Designing a nanobody against a NIPSNAP domain-containing protein

The target is a NIPSNAP domain-containing protein from a Chloroflexota bacterium. The site spans both strands and helices, and mixes aromatic and aliphatic side chains with charged ones.

Target sequence: MAIINRRTFYAKVGQAGPLVAHLREFGKITAQHGMALKQRILTDHQSGRTDRVVWEWEVESMAELDMEALVAGNQAAADAFSKWERTMNGMIEYAEVENWKVE

The binder is a nanobody (VHH) of 119 residues, numbered sequentially along the chain rather than by an antibody scheme.

Starting sequence: QVQLVESGGGLVQAGGSLRLSCAASGSYVSDNPVGWYRQAPGKQRELVAAILLFFYKEYADSVKGRFTISRDNAKNTVYLQMNSLKPGDTAVYYCNLRISRYRKPYDYWGQGTQVTVSS

Predicted starting complex, target first:
């Protein structure tokens, strides 16, 4: 069963562009540590929704969203993601999280 | 309907340990910021520890090195391991889940569990 985990970020003023770049860095970290997560970043294309950055993960189960389980026993990965997350939190006001079933 | 149920509070001697649990239903602790707050009589509720998204954890300065927040996503449960407890840690401890919807943050709270640390 395919599930889309979608985070819609509301970036702080001037931070949407940097946030997109920073989300790309997450993908590089997952690749560096051999993690196979299907991820994409979406921004507005001519629909007037420029205040948002959308980040999606496509998984087969809710268990595949468990980052703590995915990095178990890999302290280097856990440290890299923790540092990455600290920076991201400074770029956003908040995020809305949804889980969508693919039919 | 989101519900949070804390447990594990009690009376403990200074230097002792307790582990608090917060069982969540109606939403996932893995998807949203989760935390522990505490309130002593006559004081404002204060942050103790939080997990924001994945791994980044925040702690009040007064508990760093002594308290550890964690979660078990399969059980949808948040924990607070409290070591080297001091009388100043005496408070009601509340679990918090913050869900943002419709461009607004909403905080959900449990009923609290009492922790009393005797000297």
């Amino acid at each position: 069963m395919a599930i889309i985990n979608r985070r819609t970020f509301y970036a702080k003023v001037g931070q949407a562009g940097p946030l997109v770049a920073h989300l790309r860095e997450f993908g590089k970290i997952t690749a560096q540590h051999g993690m196979a997560l299907k991820q994409r970043i979406l921004t507005d294309h001519q629909s007037g929704r420029t205040d948002r950055v959308v980040w999606e993960w496509e998984v087969e189960s809710m268990a595949e969203l468990d980052m703590e389980a995915l990095v178990a026993g890999n302290q280097a990965a856990a440290d890299a993601f923790s540092k990455w997350e600290r920076t991201m939190n400074g770029m956003i006001e908040y995020a809305e999280v949804e889980n969508w079933k693919v039919e | 309907q989101v519900q949070l149920v804390e447990s594990g509070g009690g009376l403990v001697q200074a230097g002792g340990s307790l582990r608090l649990s917060c069982a969540a239903s109606g939403s996932y602790v893995s998807d949203n910021p989760v935390g522990w707050y505490r309130q002593a009589p006559g004081k404002q509720r204060e942050l103790v520890a939080a997990i924001l998204l994945f791994f980044y954890k925040e702690y009040a300065d007064s508990v760093k090195g002594r308290f550890t927040i964690s979660r078990d996503n399969a059980k949808n449960t948040v924990y607070l391991q409290m070591n080297s407890l001091k009388p100043g840690d005496t408070a009601v401890y509340y679990c918090n889940l913050r869900i943002s919807r419709y461009r607004k943050p909403y905080d959900y709270w449990g009923q609290g569990t009492q922790v009393t640390v005797s000297s």

At the start, the binder's CDR2 loop lies against the target's helices around M67, F81 and E85, and reaches W55 and W57 on the strands. CDR1 meets target M62, V97 and N99, while CDR3 runs beside target Y94 and E96.

All structures and binding effects here are computed by a model, and none is measured. Each candidate makes one or two swaps in the parent, meaning the best design so far. Swapped residues always belong to the binder, and the partners they touch belong to the target.

1. The first candidate combines L52Y and Y56D in CDR2. L52 only grazes target E85 and N89, while Y56 rests against E85 and R86 and has a backbone hydrogen bond with E85. Our model estimates that the pair diminishes binding, so the parent stays. D56 keeps those contacts and adds a salt bridge to R86, and Y52 just brushes E85. Nearby, binder F54 takes over packing on E85 and M88 from L53. The salt bridge may not repay the lost aromatic surface, though either swap could be responsible.

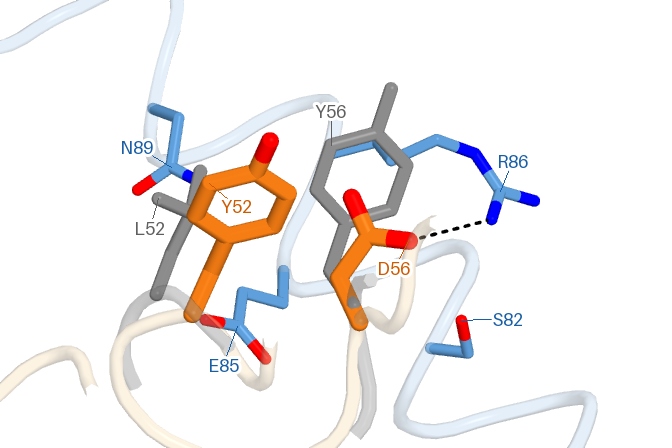
Y56D and L52Y near target E85, R86 and N89, with old side chains gray, new ones orange and target residues blue. Only one of the repeated predictions is pictured each time, with dashes for its possible hydrogen bonds; the description keeps to bonds found in a majority of the models.

2. D31N in CDR1 comes with F55Y in CDR2. D31 touches target V97 and hydrogen-bonds to N99, and F55 sits among M67, E68, V71, F81 and S82. For this variant, predicted affinity stays level, and the parent is kept. N31 hydrogen-bonds to R7 in place of N99, while Y55 trades F81 and S82 for A78. Both swaps roughly preserve shape, which probably lets them exchange partners at little net cost.

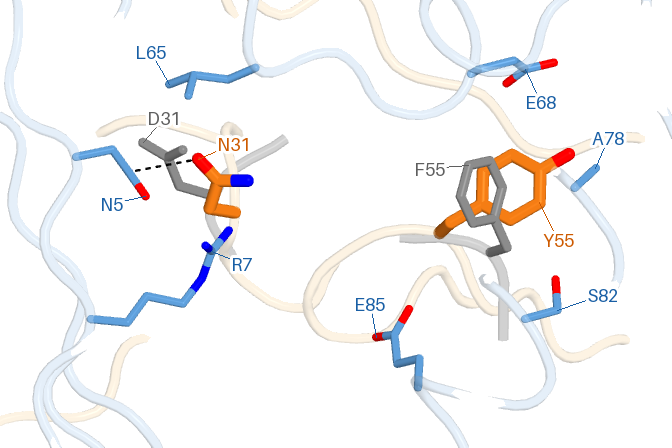
F55Y and D31N with target R7, E68, A78, S82 and E85.

3. R103H alters CDR3, where the arginine lies against target Y10, forms a salt bridge with D51 and has backbone hydrogen bonds with Y94 and E96. It also sits near the like charge of R52. The binder is predicted to end up binding about as well as before, so the swap is dropped. H103 hydrogen-bonds to Y10 and Y94 and keeps the E96 bond. Losing an attraction and a repulsion together may roughly cancel.

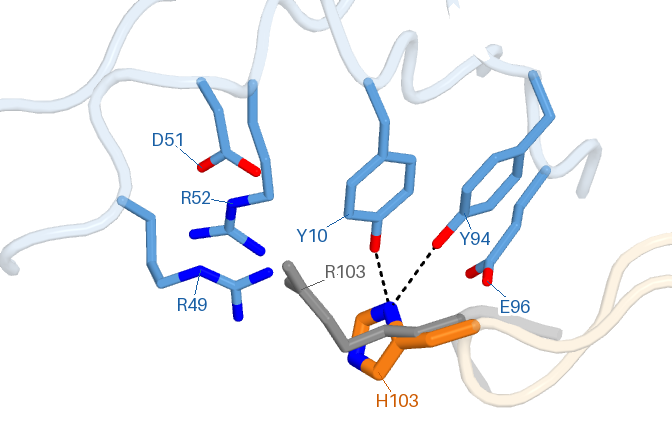
R103H with target Y10, D51, R52, Y94 and E96.

4. Y28R in CDR1 is paired with Y102D in CDR3. Y28 leans on target M62, and Y102 has only a backbone hydrogen bond with E96. This binder is predicted to hold the target far more tightly, and it becomes the parent with both swaps. R28 and D102 keep the same partners, while binder F54 gains W84, E85 and M88 as L53 withdraws. That rearrangement also appears in candidate 1, so the contacts do not explain the gain.

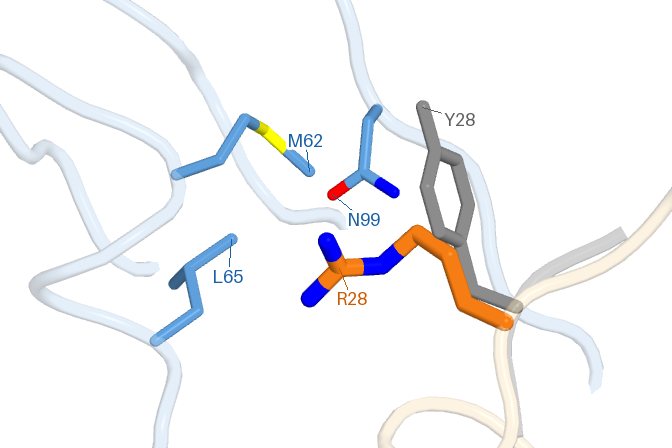
Y28R with target M62, L65 and N99.

5. D31R and D102K each turn an acid into a base. In the parent, D31 touches target V97, hydrogen-bonds to N99 and has a backbone hydrogen bond with R7, while D102 has its backbone bond with E96. It would seem that the pair leaves predicted affinity much lower, and both are discarded. R31 retains only V97, K102 keeps the E96 bond, and binder R28 loses M62. A long cation near target R7 plausibly unsettles CDR1, but the lysine may share the blame.

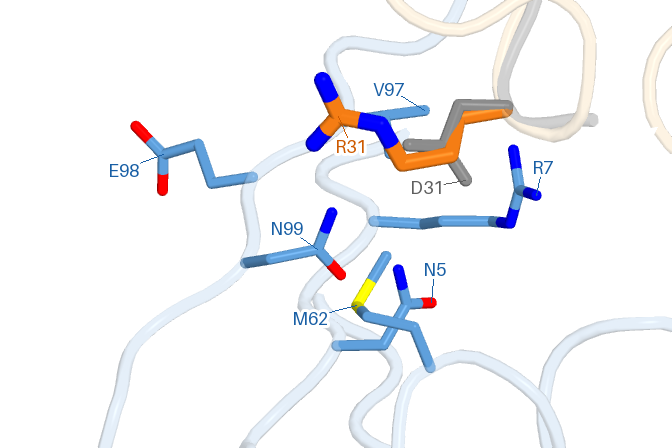
D31R with target R7, M62, V97 and N99.

6. L52M accompanies R103G. L52 skims target E85 and N89, whereas R103 contacts Y10 and Y94 and pairs with D51. Computed affinity following these swaps is maintained, and the parent stands. M52 is as peripheral as the leucine, and G103 keeps just the backbone hydrogen bond with E96. Together with candidate 3, this suggests that the arginine side chain contributes little despite its salt bridge.

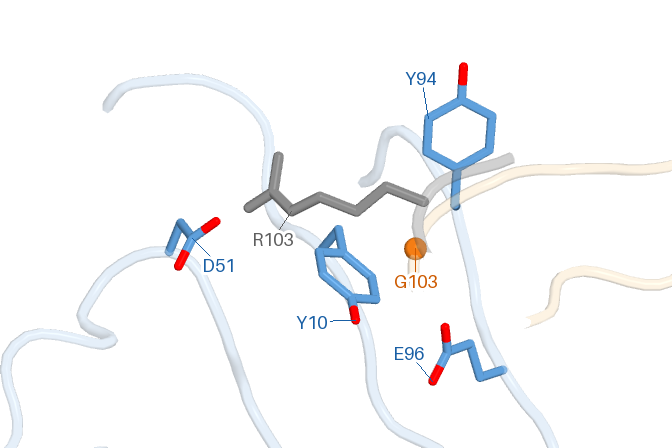
R103G with target Y10, D51, Y94 and E96.

7. D102Y restores the starting tyrosine at a position whose only contact is the backbone hydrogen bond with target E96. Our model estimates that this does not change binding, so D102 stays. Y102 makes the same bond. This candidate is simply the starting design plus Y28R, which points to R28 as the main source of the gain in candidate 4.

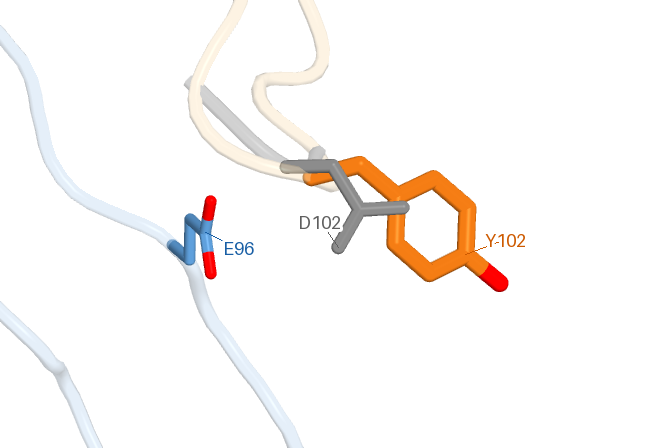
D102Y beside target E96.

8. L53I and F54D change neighbors in CDR2. L53 touches target A95, and F54 nestles among R7, W55, W57, W84, E85 and M88. For this variant, modelled affinity stays level, and the parent is retained. I53 loses A95. D54 gives up the aromatic packing and approaches the like charge of E85, but touches M67 and forms a salt bridge with R7. That ion pair may compensate, helped by binder F55 reaching target F26.

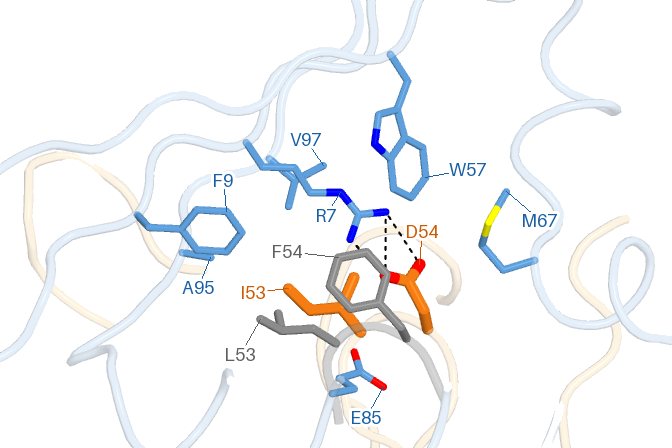
F54D and L53I with target R7, W57, M67, E85 and A95.

9. F54D now comes with F55N. F54 occupies the pocket lined by target W55, W57 and W84, and F55 lies against M67, V71, F81 and S82. The binder is predicted to end up binding far worse, and the candidate is set aside. The model cannot place it reliably, so there are no new contacts to read. Since D54 is tolerated in candidate 8, the likely problem is losing F55, or both rings at once.

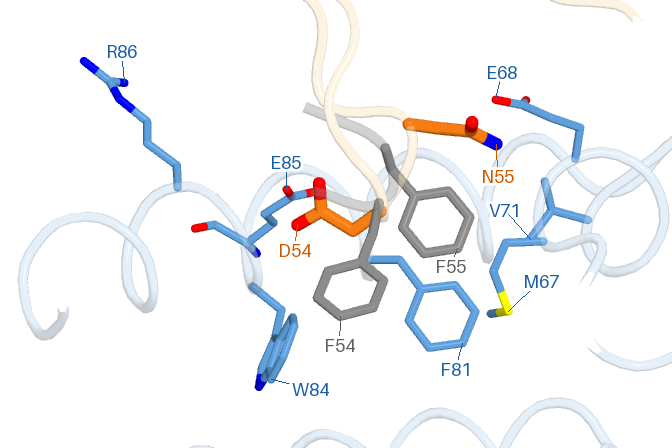
F54D and F55N laid onto the parent's pose, with target M67, V71, F81, W84 and E85.

10. D31N returns alongside F54S. D31 engages target R7, V97 and N99, and F54 fills its tryptophan-lined pocket. This binder is predicted to hold the target much more loosely, so the parent stays. N31 keeps only a hydrogen bond to R7, and S54 only the backbone bond with E85. Binder R28 also loses M62. Serine offers neither phenylalanine's bulk nor aspartate's salt bridge, a plausible cause, although D31N may contribute.

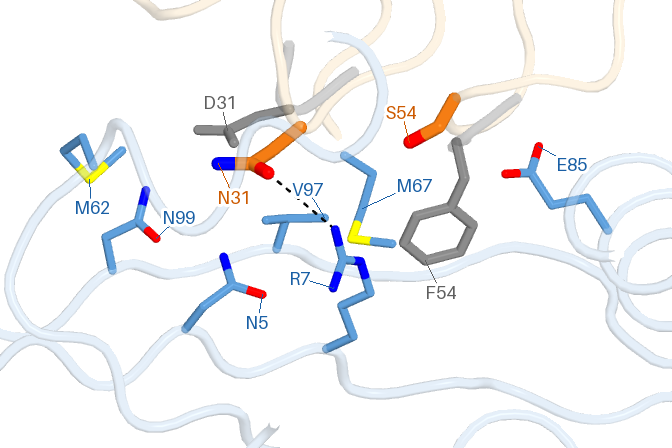
F54S and D31N with target R7, M67, E85, V97 and N99.

11. L53A is combined with F55Y. L53 touches target A95, F55 sits among M67, V71, F81 and S82, and both have backbone hydrogen bonds with E85. It would seem that these swaps leave predicted affinity where it was, and neither is kept. Both backbone bonds survive, and Y55 settles against E68, V71 and A78. Position 53 appears to serve mainly through its backbone, while 55 again accepts a different aromatic ring.

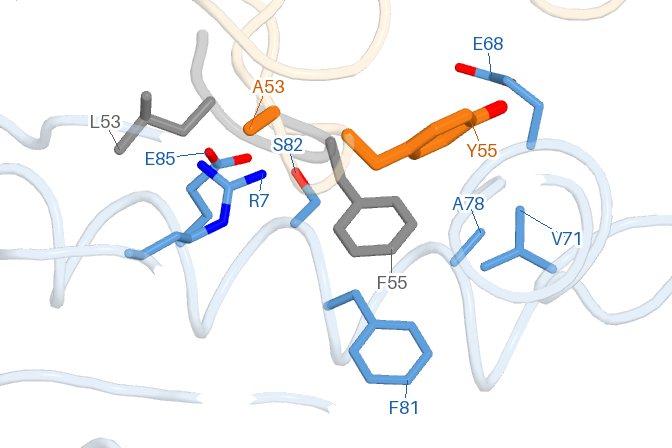
F55Y and L53A with target E68, V71, A78, F81 and E85.

12. D102N replaces the acid with its neutral amide, at the CDR3 position that bonds to target E96. Computed affinity is maintained, and the parent is unchanged. N102 preserves the backbone hydrogen bond. As with tyrosine, the result suggests that negative charge is unnecessary here.

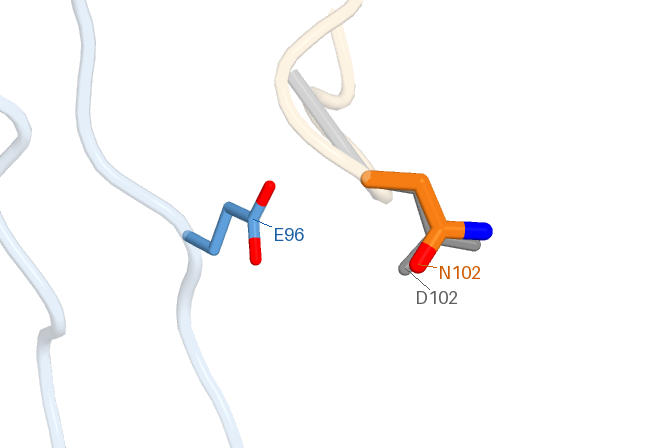
D102N beside target E96.

13. D102T puts a beta-branched side chain at the same position, again next to target E96. Our model estimates that it diminishes binding, so D102 remains. T102 still makes the backbone hydrogen bond, and the contacts offer no explanation. Branching close to the main chain may disfavor the loop's shape, a constraint that aspartate, asparagine and tyrosine do not impose.

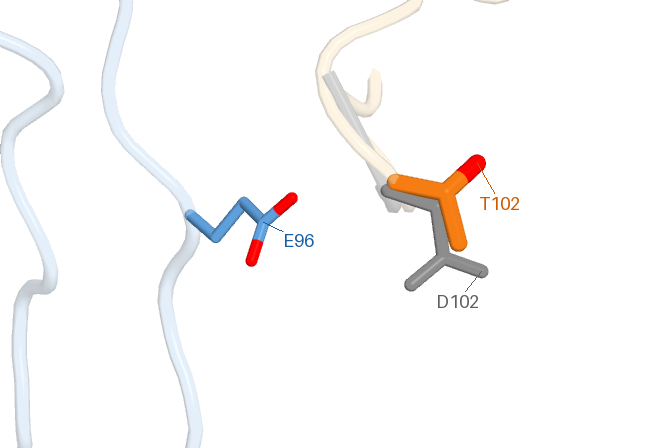
D102T beside target E96.

14. P105R changes a CDR3 proline that has no steady contact with the target. For this variant, predicted affinity rises, and it becomes the parent. R105 hydrogen-bonds to the backbone of target E93 and lies against Y94, which binder S100 stops touching. Arginine's reach probably turns an idle position into a useful one, with a charged tip for the backbone and a long stem for the ring.

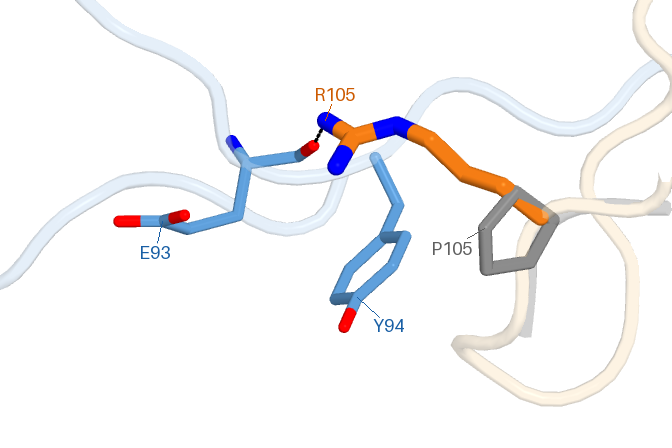
P105R with target E93 and Y94.

15. F54M and F55S replace both CDR2 phenylalanines. F54 is in the pocket by target W55, W57 and W84, and F55 covers M67, V71, F81 and S82. The binder is predicted to end up binding worse, and the parent is kept. M54 holds much of the pocket and adds F26, but S55 retains only its backbone hydrogen bond with E85. Methionine looks like a passable hydrophobic substitute, so the vacated patch at 55 is the likelier cost.

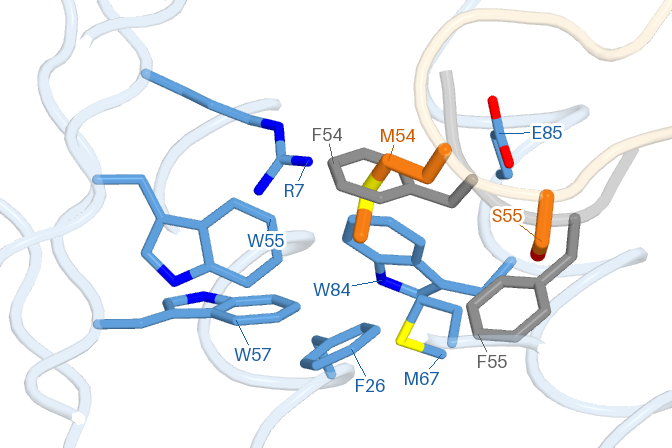
F54M and F55S with target F26, W55, W57, M67, W84 and E85.

16. N32L in CDR1 is paired with L52Y. N32 hardly reaches target V97, and L52 now rests on N89. This binder is predicted to hold the target far more loosely, so neither swap is adopted. L32 settles onto V97 as binder D31 loses it, Y52 only brushes E85 and N89, and binder R105 loses its bond to E93. The new hydrophobic contact may come at the expense of loop positioning, though the swaps cannot be separated here.

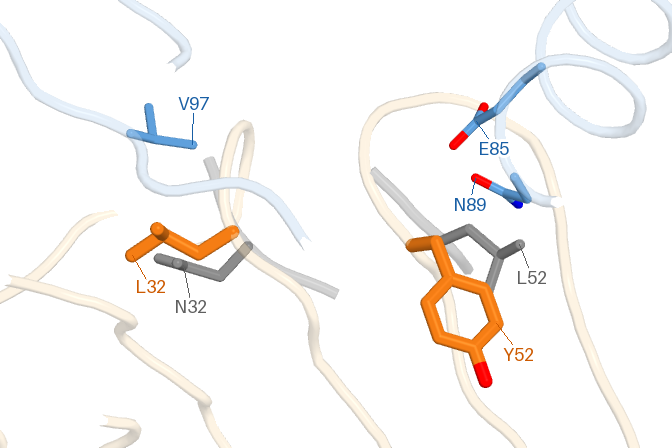
L52Y and N32L with target E85, N89 and V97.

17. L52Y now comes with S100A in CDR3. L52 rests on target N89, and S100 makes only glancing contact with A95 and E96. It would seem that the pair leaves predicted affinity higher, and both swaps are carried forward. Y52 lies against E85 and N89, and A100 against Y94 and E96. Binder F54 leaves R7 and M88, gaining F26 and a backbone-to-backbone hydrogen bond with S82. A small nonpolar side chain may seat CDR3 more snugly, but neither swap is tested alone. Since L52Y also appears in two losing candidates, its value may depend on its companions.

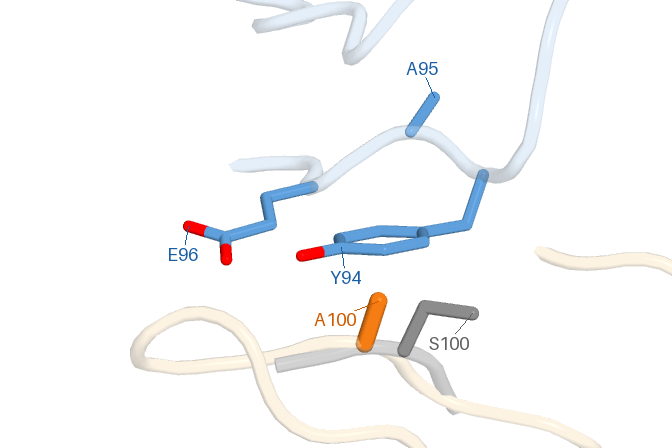
S100A with target Y94, A95 and E96.

The best design overall is candidate 17, which carries Y28R, L52Y, S100A, Y102D and P105R. It is predicted to bind far better than the start, with a confidently modelled interface.

Final sequence: QVQLVESGGGLVQAGGSLRLSCAASGSRVSDNPVGWYRQAPGKQRELVAAIYLFFYKEYADSVKGRFTISRDNAKNTVYLQMNSLKPGDTAVYYCNLRIARDRKRYDYWGQGTQVTVSS

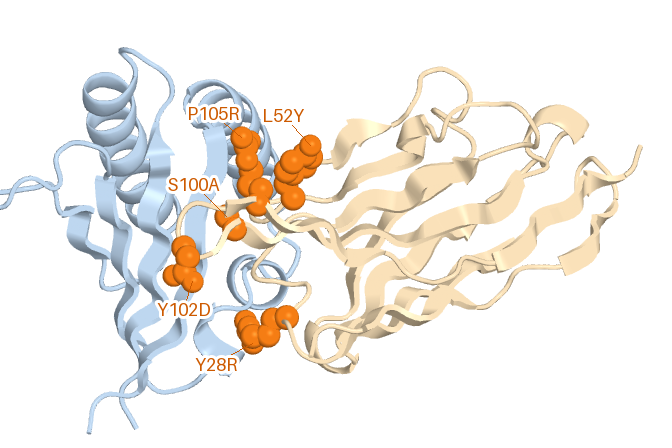
The final complex, with the target pale blue, the binder pale orange and side chains that differ from the start as orange spheres.

The predictions favor a binder anchored by CDR2, with backbone hydrogen bonds from positions 53 to 56 to target E85. Position 55 suits an aromatic ring, phenylalanine or tyrosine, on the helical patch around target V71. Position 54 suits a large hydrophobic side chain against target W55, W57 and W84, although aspartate paired with R7 is tolerated in a candidate that keeps F55. The best design retains tyrosine at 56, beside target R86.

Around this core, the predictions favor arginine at 28 by target M62, arginine at 105 by E93 and Y94, and tyrosine at 52 together with alanine at 100. Aspartate at 31 is worth keeping by target V97 and N99. Positions 53 and 103 tolerate smaller side chains, and 102 accepts aspartate, asparagine or tyrosine.

The predictions disfavor threonine at 102 and, on evidence from paired swaps only, small polar residues at 55, serine at 54, leucine at 32, and basic residues at 31 and 102 together. A salt bridge alone is a poor guide on this target, since predicted binding can fall when one is added and hold when one is removed.